Engineer: What is the target, and where does the binder sit?

Analyst: It is an archaeal HK97 gp10 family phage protein, possibly just one domain. The binder, a nanobody, sits across helices and neighboring loops. All structures here are computed, and each binding change is a model's assessment of the interface, not a measurement.

Engineer: Numbering runs sequentially along each chain, with no antibody scheme.

The target is: MYNWEDRVFRYGRGKIMISAETFRDAYRIIKESARNGNYIYYSEVMDKLKRLGHRKINRGTIGGIVGEVSIMVANSTNPSVYPSAIVVKKNSIEPGKGFWGLDRGTNPPSMVPPDKRREALSEYQETVFSRVDEW

The starting nanobody is: QVQLAESGGGLVQPGGSLRLSCSASGGYFGIYSMGWYRQAPGKQRELVASISPTPDGKTNYADSVKGRFTISRDNVEKRVYLEMNNLKPEDTAVYYCNAERLGVNYWGQGTQVTVSS

Structure prediction before any mutation:
């Protein structure tokens, strides 16, 4: 069981607090998709979180929300699993650019050179699905 | 690596219907683009239908089968299907299930579909 915490994100000159419950529910949404063998769009994660009553869910915040899920899971798995690898841009099986900024865990995406990212992404995504019972 | 097995082929009269099924084992089915190809004797293997691993499962069809054939996938059961309606003699071929990722292709052994009077 993960200990989710409130987090403050900075956007321009503003700050947005995202609740621990929002990260927990994002984790559950991504986990359900992984259990079913499915990628999930950022828009779908946003829609599900909004239906659960979470606020401040938009294109500006969703990347940080799913990234925090990955940080928590990556710190608790060995080798690390990064669930946000299966949260993908519309009409794509690729995550947003922020995925490649994740710098926690045993094999962080931030260490992958740009020319190796397509192959590495396949492995990150495969581990999300194959190890779904471990994270 | 993924392993694929087709079923559901057979002999059918023109205008008839068949449903092909392909089961997958090994690998993680949800990451693959899945498809059906066919090969008639003396001809090149050709794409019949494909379905994307994206959440909305975008499909593509050969012009010769549009409106008659429907591809679908079930990621939980690790299956891909081809519903074939209004079959014509020119649909006669061995049908192959395909999985593709990053240019690497995996193939089943094929199932014969014969459309004959």
């Amino acid at each position: 069981m993960y200990n989710w915490e409130d987090r403050v994100f900075r956007y321009g000159r503003g700050k947005i607090m995202i609740s621990a419950e929002t990260f927990r529910d994002a984790y559950r949404i991504i986990k359900e998709s992984a259990r079913n063998g499915n990628y999930i769009y950022y828009s779908e994660v946003m829609d599900k979180l909004k239906r659960l009553g979470h606020r401040k869910i938009n294109r500006g915040t969703i990347g940080g929300i799913v990234g925090e899920v990955s940080i928590m899971v990556a710190n608790s798995t060995n080798p690390s699993v990064y669930p946000s690898a299966i949260v993908v841009k519309k009409n794509s099986i690729e995550p947003g650019k922020g995925f490649w900024g994740l710098d926690r865990g045993t094999n962080p995406p931030s260490m992958v050179p740009p020319d190796k990212r397509r192959e590495a992404l396949s492995e990150y995504q495969e581990t999300v699905f194959s190890r779904v019972d471990e994270w | 690596q993924v392993q694929l097995a087709e079923s559901g082929g057979g002999l059918v009269q023109p205008g008839g219907s068949l449903r092909l099924s392909c089961s997958a084992s090994g690998g993680y089915f949800g990451i693959y683009s899945m498809g059906w190809y066919r090969q008639a004797p003396g001809k090149q293997r050709e794409l019949v239908a494909s379905i994307s691993p994206t959440p909305d499962g975008k499909t593509n069809y050969a012009d010769s089968v549009k409106g008659r054939f429907t591809i679908s996938r079930d990621n939980v059961e690790k299956r891909v299907y081809l519903e074939m309606n209004n079959l014509k003699p020119e649909d006669t071929a061995v049908y192959y299930c395909n999985a593709e990722r990053l240019g690497v292709n995996y193939w089943g052994q094929g199932t014969q579909v014969t459309v004959s009077s």

How do they meet?

Analyst: The nanobody's CDR1 lies against target Y39, F129 and S130, and CDR2 against Y39 to Y41, V88 and S92. CDR3 reaches S122 and Q125, while framework N75 and V76 meet target N36 to N38. This design is the first reference, and each variant is built on and compared with the current one.

Engineer: What do P53V in CDR2 and R101K in CDR3 do?

Analyst: Predicted binding is reduced. V53 keeps proline's contact with target Y39 and adds I93. K101 retains arginine's hydrogen bond to target S122, loses the one to Q125 and forms a salt bridge with E126. Losing that bond or proline's rigidity could be the cost, but the pair cannot be separated.

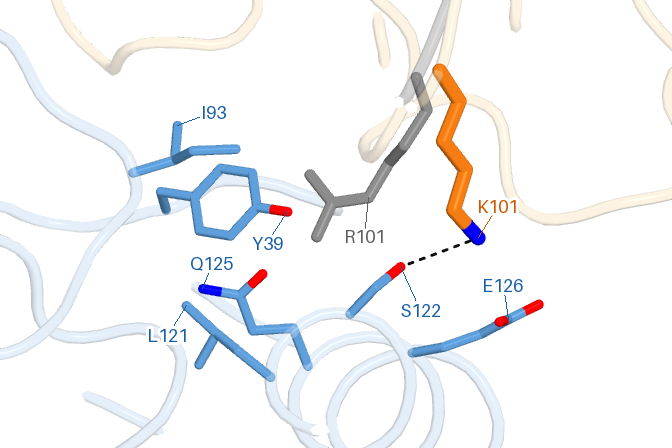
R101K near target S122, Q125 and E126, with the old side chain gray, the new one orange and target residues blue. Only one of the repeated predictions is pictured each time, with dashes for its possible hydrogen bonds; the discussion ignores those that don't recur across predictions.

Engineer: And Y28V in CDR1 with P53I?

Analyst: Predicted binding is essentially unchanged, so the reference stays. V28 touches target F129 and S130, as tyrosine does, and also E126. I53 adds target I93 to its Y39 contact. Neither ring seems essential, unless the effects cancel.

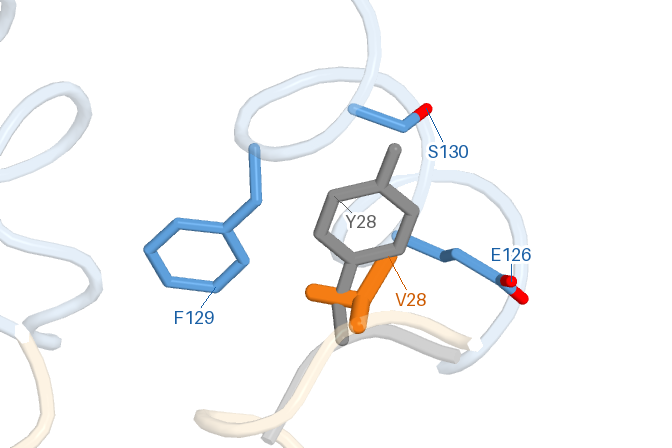
Y28V beside target E126, F129 and S130.

Engineer: What about I31L in CDR1 with P55N in CDR2?

Analyst: They are predicted to be highly damaging, and the model cannot place the nanobody reliably. In the reference, I31 rests against target Y39 and F129, and P55 nestles among Y39, I40, Y41 and V88. Polar asparagine may suit that largely hydrophobic patch poorly, though leucine's different branching could also matter.

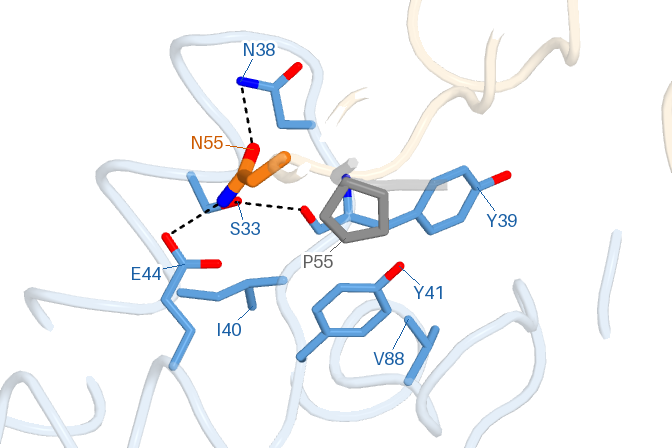
P55N with target Y39, I40, Y41 and V88.

Engineer: How do G30S and I31V, both in CDR1, fare?

Analyst: Predicted affinity increases, and this becomes the reference. G30 only grazes target G37 and Y39, whereas S30 hydrogen-bonds to the G37 backbone and contacts F129. The smaller V31 keeps target Y39 and F129 and adds E126. Binder N75 and L102 gain contacts with target G37 and R118, respectively, although Y28 leaves F129. The serine hydroxyl plausibly anchors the loop, but valine may contribute too.

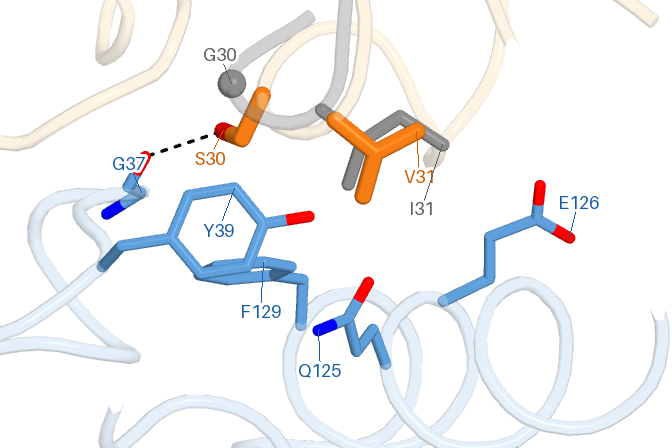
G30S and I31V near target G37, Y39, E126 and F129.

Engineer: What follows from S30Y with D56H in CDR2?

Analyst: They are expected to reduce affinity sharply, and no dependable pose emerges. The mutations replace the serine bonded to target G37 and the aspartate that hydrogen-bonds to Y41. Tyrosine may be too bulky so near the target backbone, and histidine may not reproduce the carboxylate's geometry.

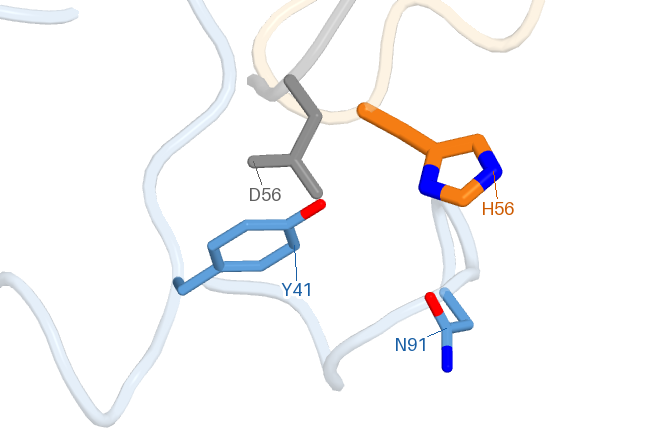
D56H beside target Y41 and N91.

Engineer: And Y28I with L102F in CDR3?

Analyst: Predicted binding is greatly improved, and both mutations enter the reference. I28 keeps tyrosine's contacts with target E126 and S130 and recovers F129. F102 extends leucine's R118 contact to target I93 and S122. A compact branched side chain may fit the helix better, while the phenyl ring covers more surface. Neither can be credited alone.

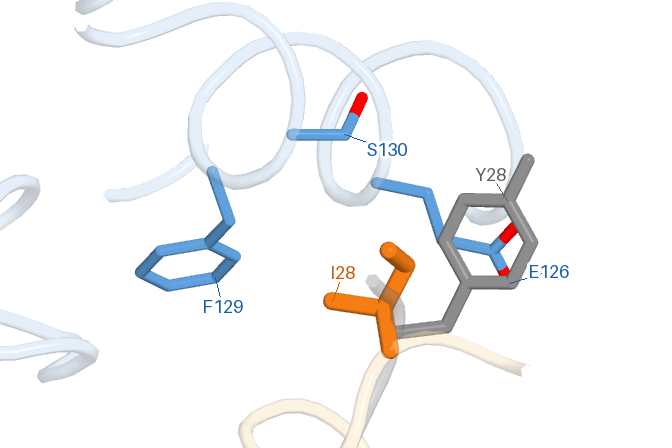
Y28I against target E126, F129 and S130.

Engineer: What happens with D56I and K58N in CDR2?

Analyst: Predicted affinity decreases steeply. I56 touches target Y41, N91, S92 and I93 but cannot make aspartate's hydrogen bond to Y41. N58 loses lysine's faint contact with N91. Binder P53 gains target I93, and T54 gains N38 and a backbone hydrogen bond with Y39. The added contacts apparently cannot make up for the losses, of which the Y41 bond seems the more important.

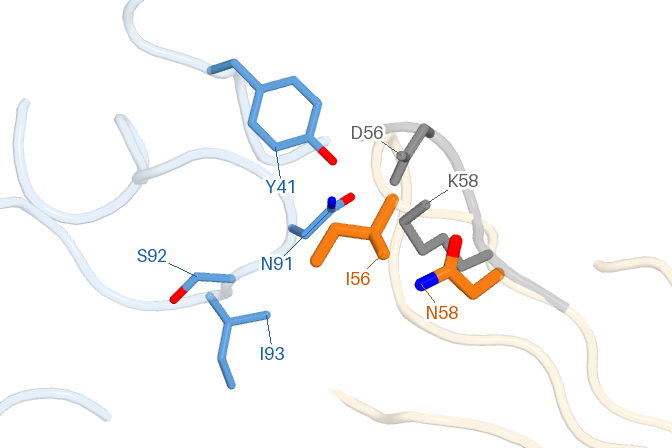
D56I and K58N near target Y41, N91, S92 and I93.

Engineer: What about T54I and P55W in that loop?

Analyst: They are predicted to diminish binding severely, leaving the placement uncertain. In the reference, T54 touches target S92 and P55 fits against Y39, I40 and Y41. Tryptophan may overfill that space and remove a useful backbone constraint, while isoleucine gives up threonine's hydroxyl.

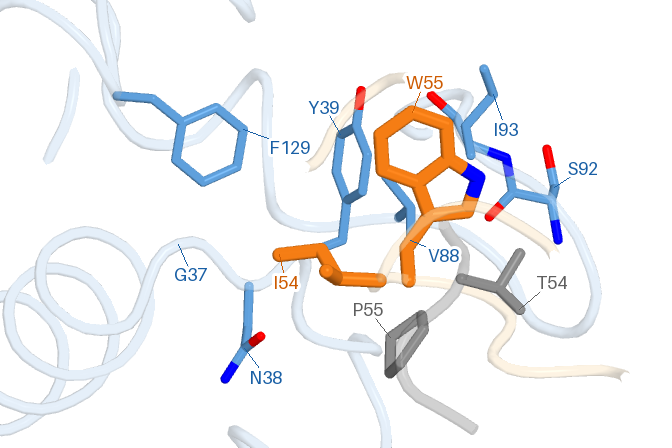
T54I and P55W laid onto the reference pose, near target Y39, V88 and S92.

Engineer: And reverting with S30G while adding R101Y?

Analyst: Predicted binding is much reduced. G30 loses the hydrogen bond to target G37 and the F129 contact. Y101 meets target I93 and hydrogen-bonds to Q125 and the S122 backbone, but lacks the E126 salt bridge that arginine makes in this reference. Binder F102 gains target L121, while V31 leaves E126 and N75 loses some contact with G37. Either the missing hydroxyl or the missing charge could be responsible.

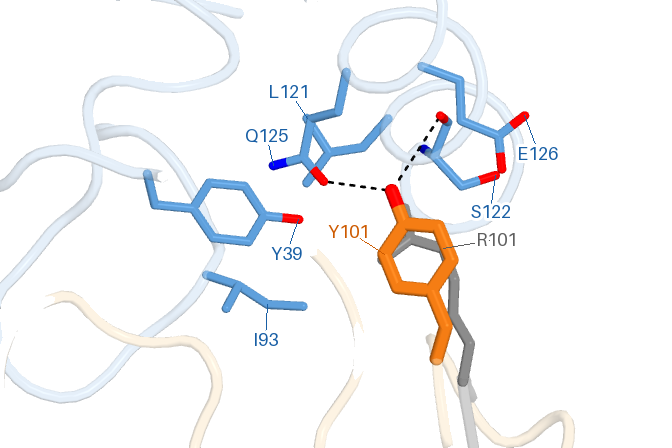
R101Y among target I93, S122, Q125 and E126.

Engineer: How does P53Y with D56G come out?

Analyst: The pair is predicted to be very damaging, with no trustworthy arrangement of the complex. Tyrosine may crowd target Y39 where proline fits, and glycine has no side chain to bond with Y41. Both could also loosen CDR2.

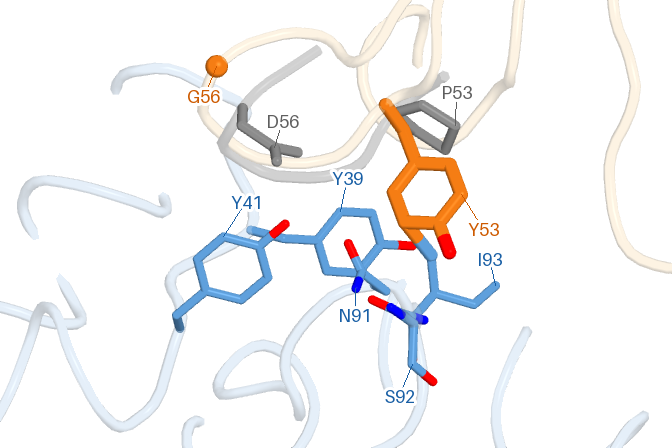
P53Y and D56G near target Y39, Y41 and I93.

Engineer: What about R101K with F102L in CDR3?

Analyst: They are expected to enhance affinity, making this the reference. K101 keeps the salt bridge to target E126 but drops arginine's hydrogen bonds to S122 and Q125. L102 touches target R118 and E119, giving up phenylalanine's I93 and S122, and binder P53 now reaches I93. These contacts do not readily explain the gain, but they suggest that the charge matters more than those hydrogen bonds. Lysine's earlier setback may reflect P53V or the different background.

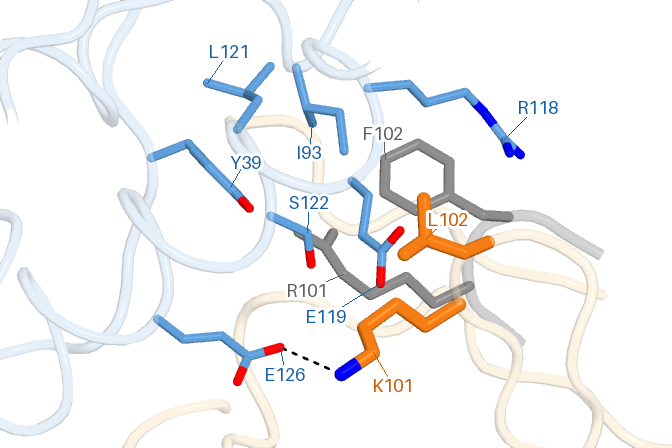
R101K and F102L near target R118, E119, S122 and E126.

Engineer: And D56S with G103A in CDR3?

Analyst: Predicted affinity decreases substantially. S56 only brushes target Y41, without the hydrogen bond, and A103 stays as marginal to R118 as glycine. The pose shifts: binder V31 gains a backbone hydrogen bond to target Y39, and K101 bonds to the S122 backbone, but I28 loses E126 and S30 loses close contact with G37 and F129. Serine may be too short to hold Y41, though alanine could also alter CDR3's shape.

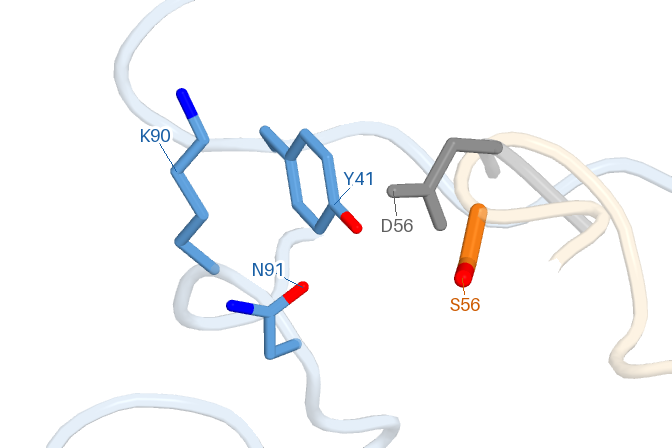
D56S beside target Y41, K90 and N91.

Engineer: What do P53W and D56F do?

Analyst: They are expected to reduce affinity heavily, and the model settles on no convincing pose. P53 sits against target Y39 and I93 in the reference, where tryptophan may not fit. Phenylalanine cannot replace aspartate's hydrogen bond to Y41.

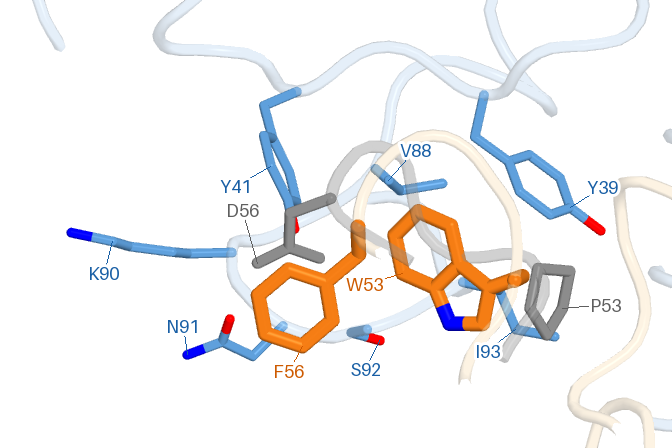
P53W and D56F near target Y39, Y41 and I93.

Engineer: And V31H with D56L?

Analyst: Predicted binding is strongly reduced, with the nanobody's position unresolved. Histidine puts a larger, polar ring where valine meets target E126 and F129. Leucine resembles aspartate in shape but offers target Y41 no hydrogen-bond partner. Either could disrupt the fit.

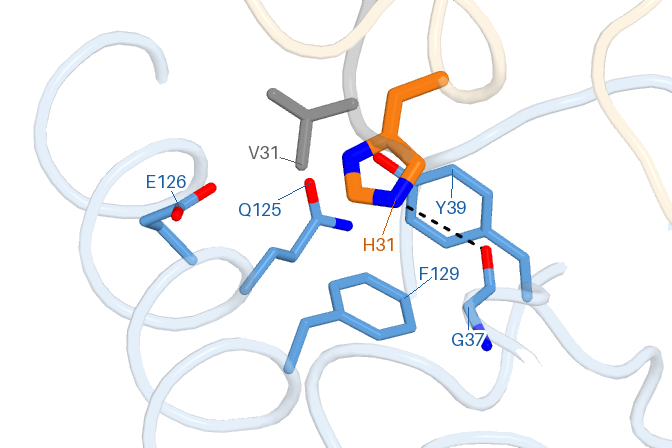
V31H near target Y39, E126 and F129.

Engineer: What about I28V with S30D?

Analyst: They are predicted to diminish binding considerably. V28 keeps target E126 and F129 but loses S130. D30 still touches G37 and F129 but loses the backbone hydrogen bond, and binder P53 leaves target I93. Since valine is tolerated in the earlier pairing, aspartate is the likelier cause, perhaps because its charged side chain cannot donate a hydrogen bond as serine can.

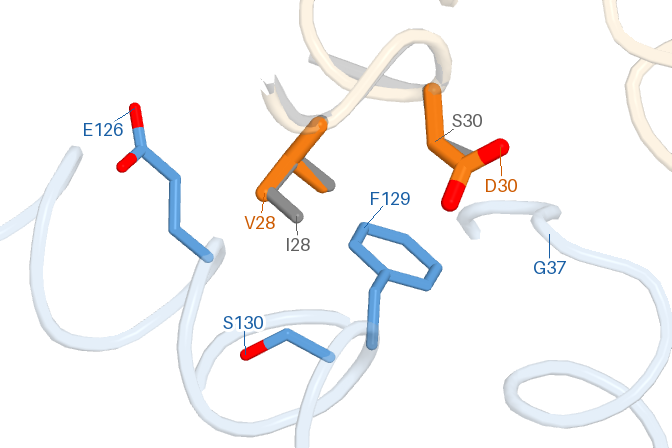
I28V and S30D near target G37, E126, F129 and S130.

Engineer: Which design is best overall?

Analyst: The one reached with R101K and F102L. It differs from the start by Y28I, G30S, I31V and R101K, with a confidently modelled interface and much higher predicted affinity.

Its sequence is: QVQLAESGGGLVQPGGSLRLSCSASGGIFSVYSMGWYRQAPGKQRELVASISPTPDGKTNYADSVKGRFTISRDNVEKRVYLEMNNLKPEDTAVYYCNAEKLGVNYWGQGTQVTVSS

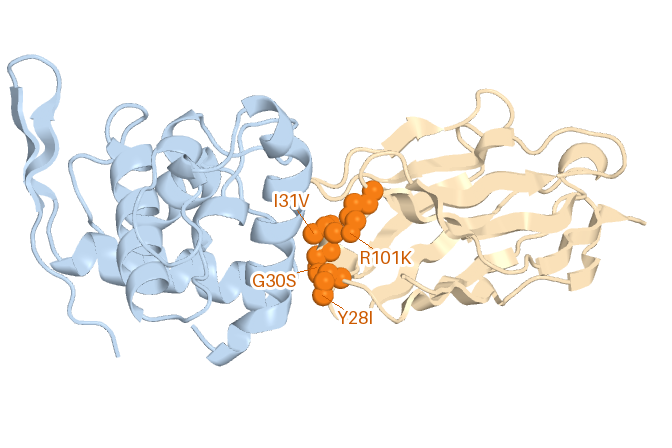
The final complex, with the target pale blue, the binder pale orange and side chains that differ from the start as orange spheres.

Engineer: So what does this target want from a binder?

Analyst: In CDR1, the predictions favor compact, branched hydrophobic residues at 28 and 31 against target E126 and F129, and serine at 30 bonding to the G37 backbone. In CDR2, they favor P53 beside target Y39 and I93, P55 in the patch around Y39 to Y41, and D56 bonding to Y41. In CDR3, they favor a positive charge at 101 facing target E126, with leucine at 102 by R118 and E119. Framework N75 and V76 contact target N36 to N38, but are never varied.

The predictions disfavor bulky rings at 30, 31, 53 and 55, losing the hydroxyl at 30 and, most consistently, replacing D56. Every mutation comes paired, so these preferences are inferences, but preserving the bonds to target G37, Y41 and E126 appears more valuable than simply touching more surface.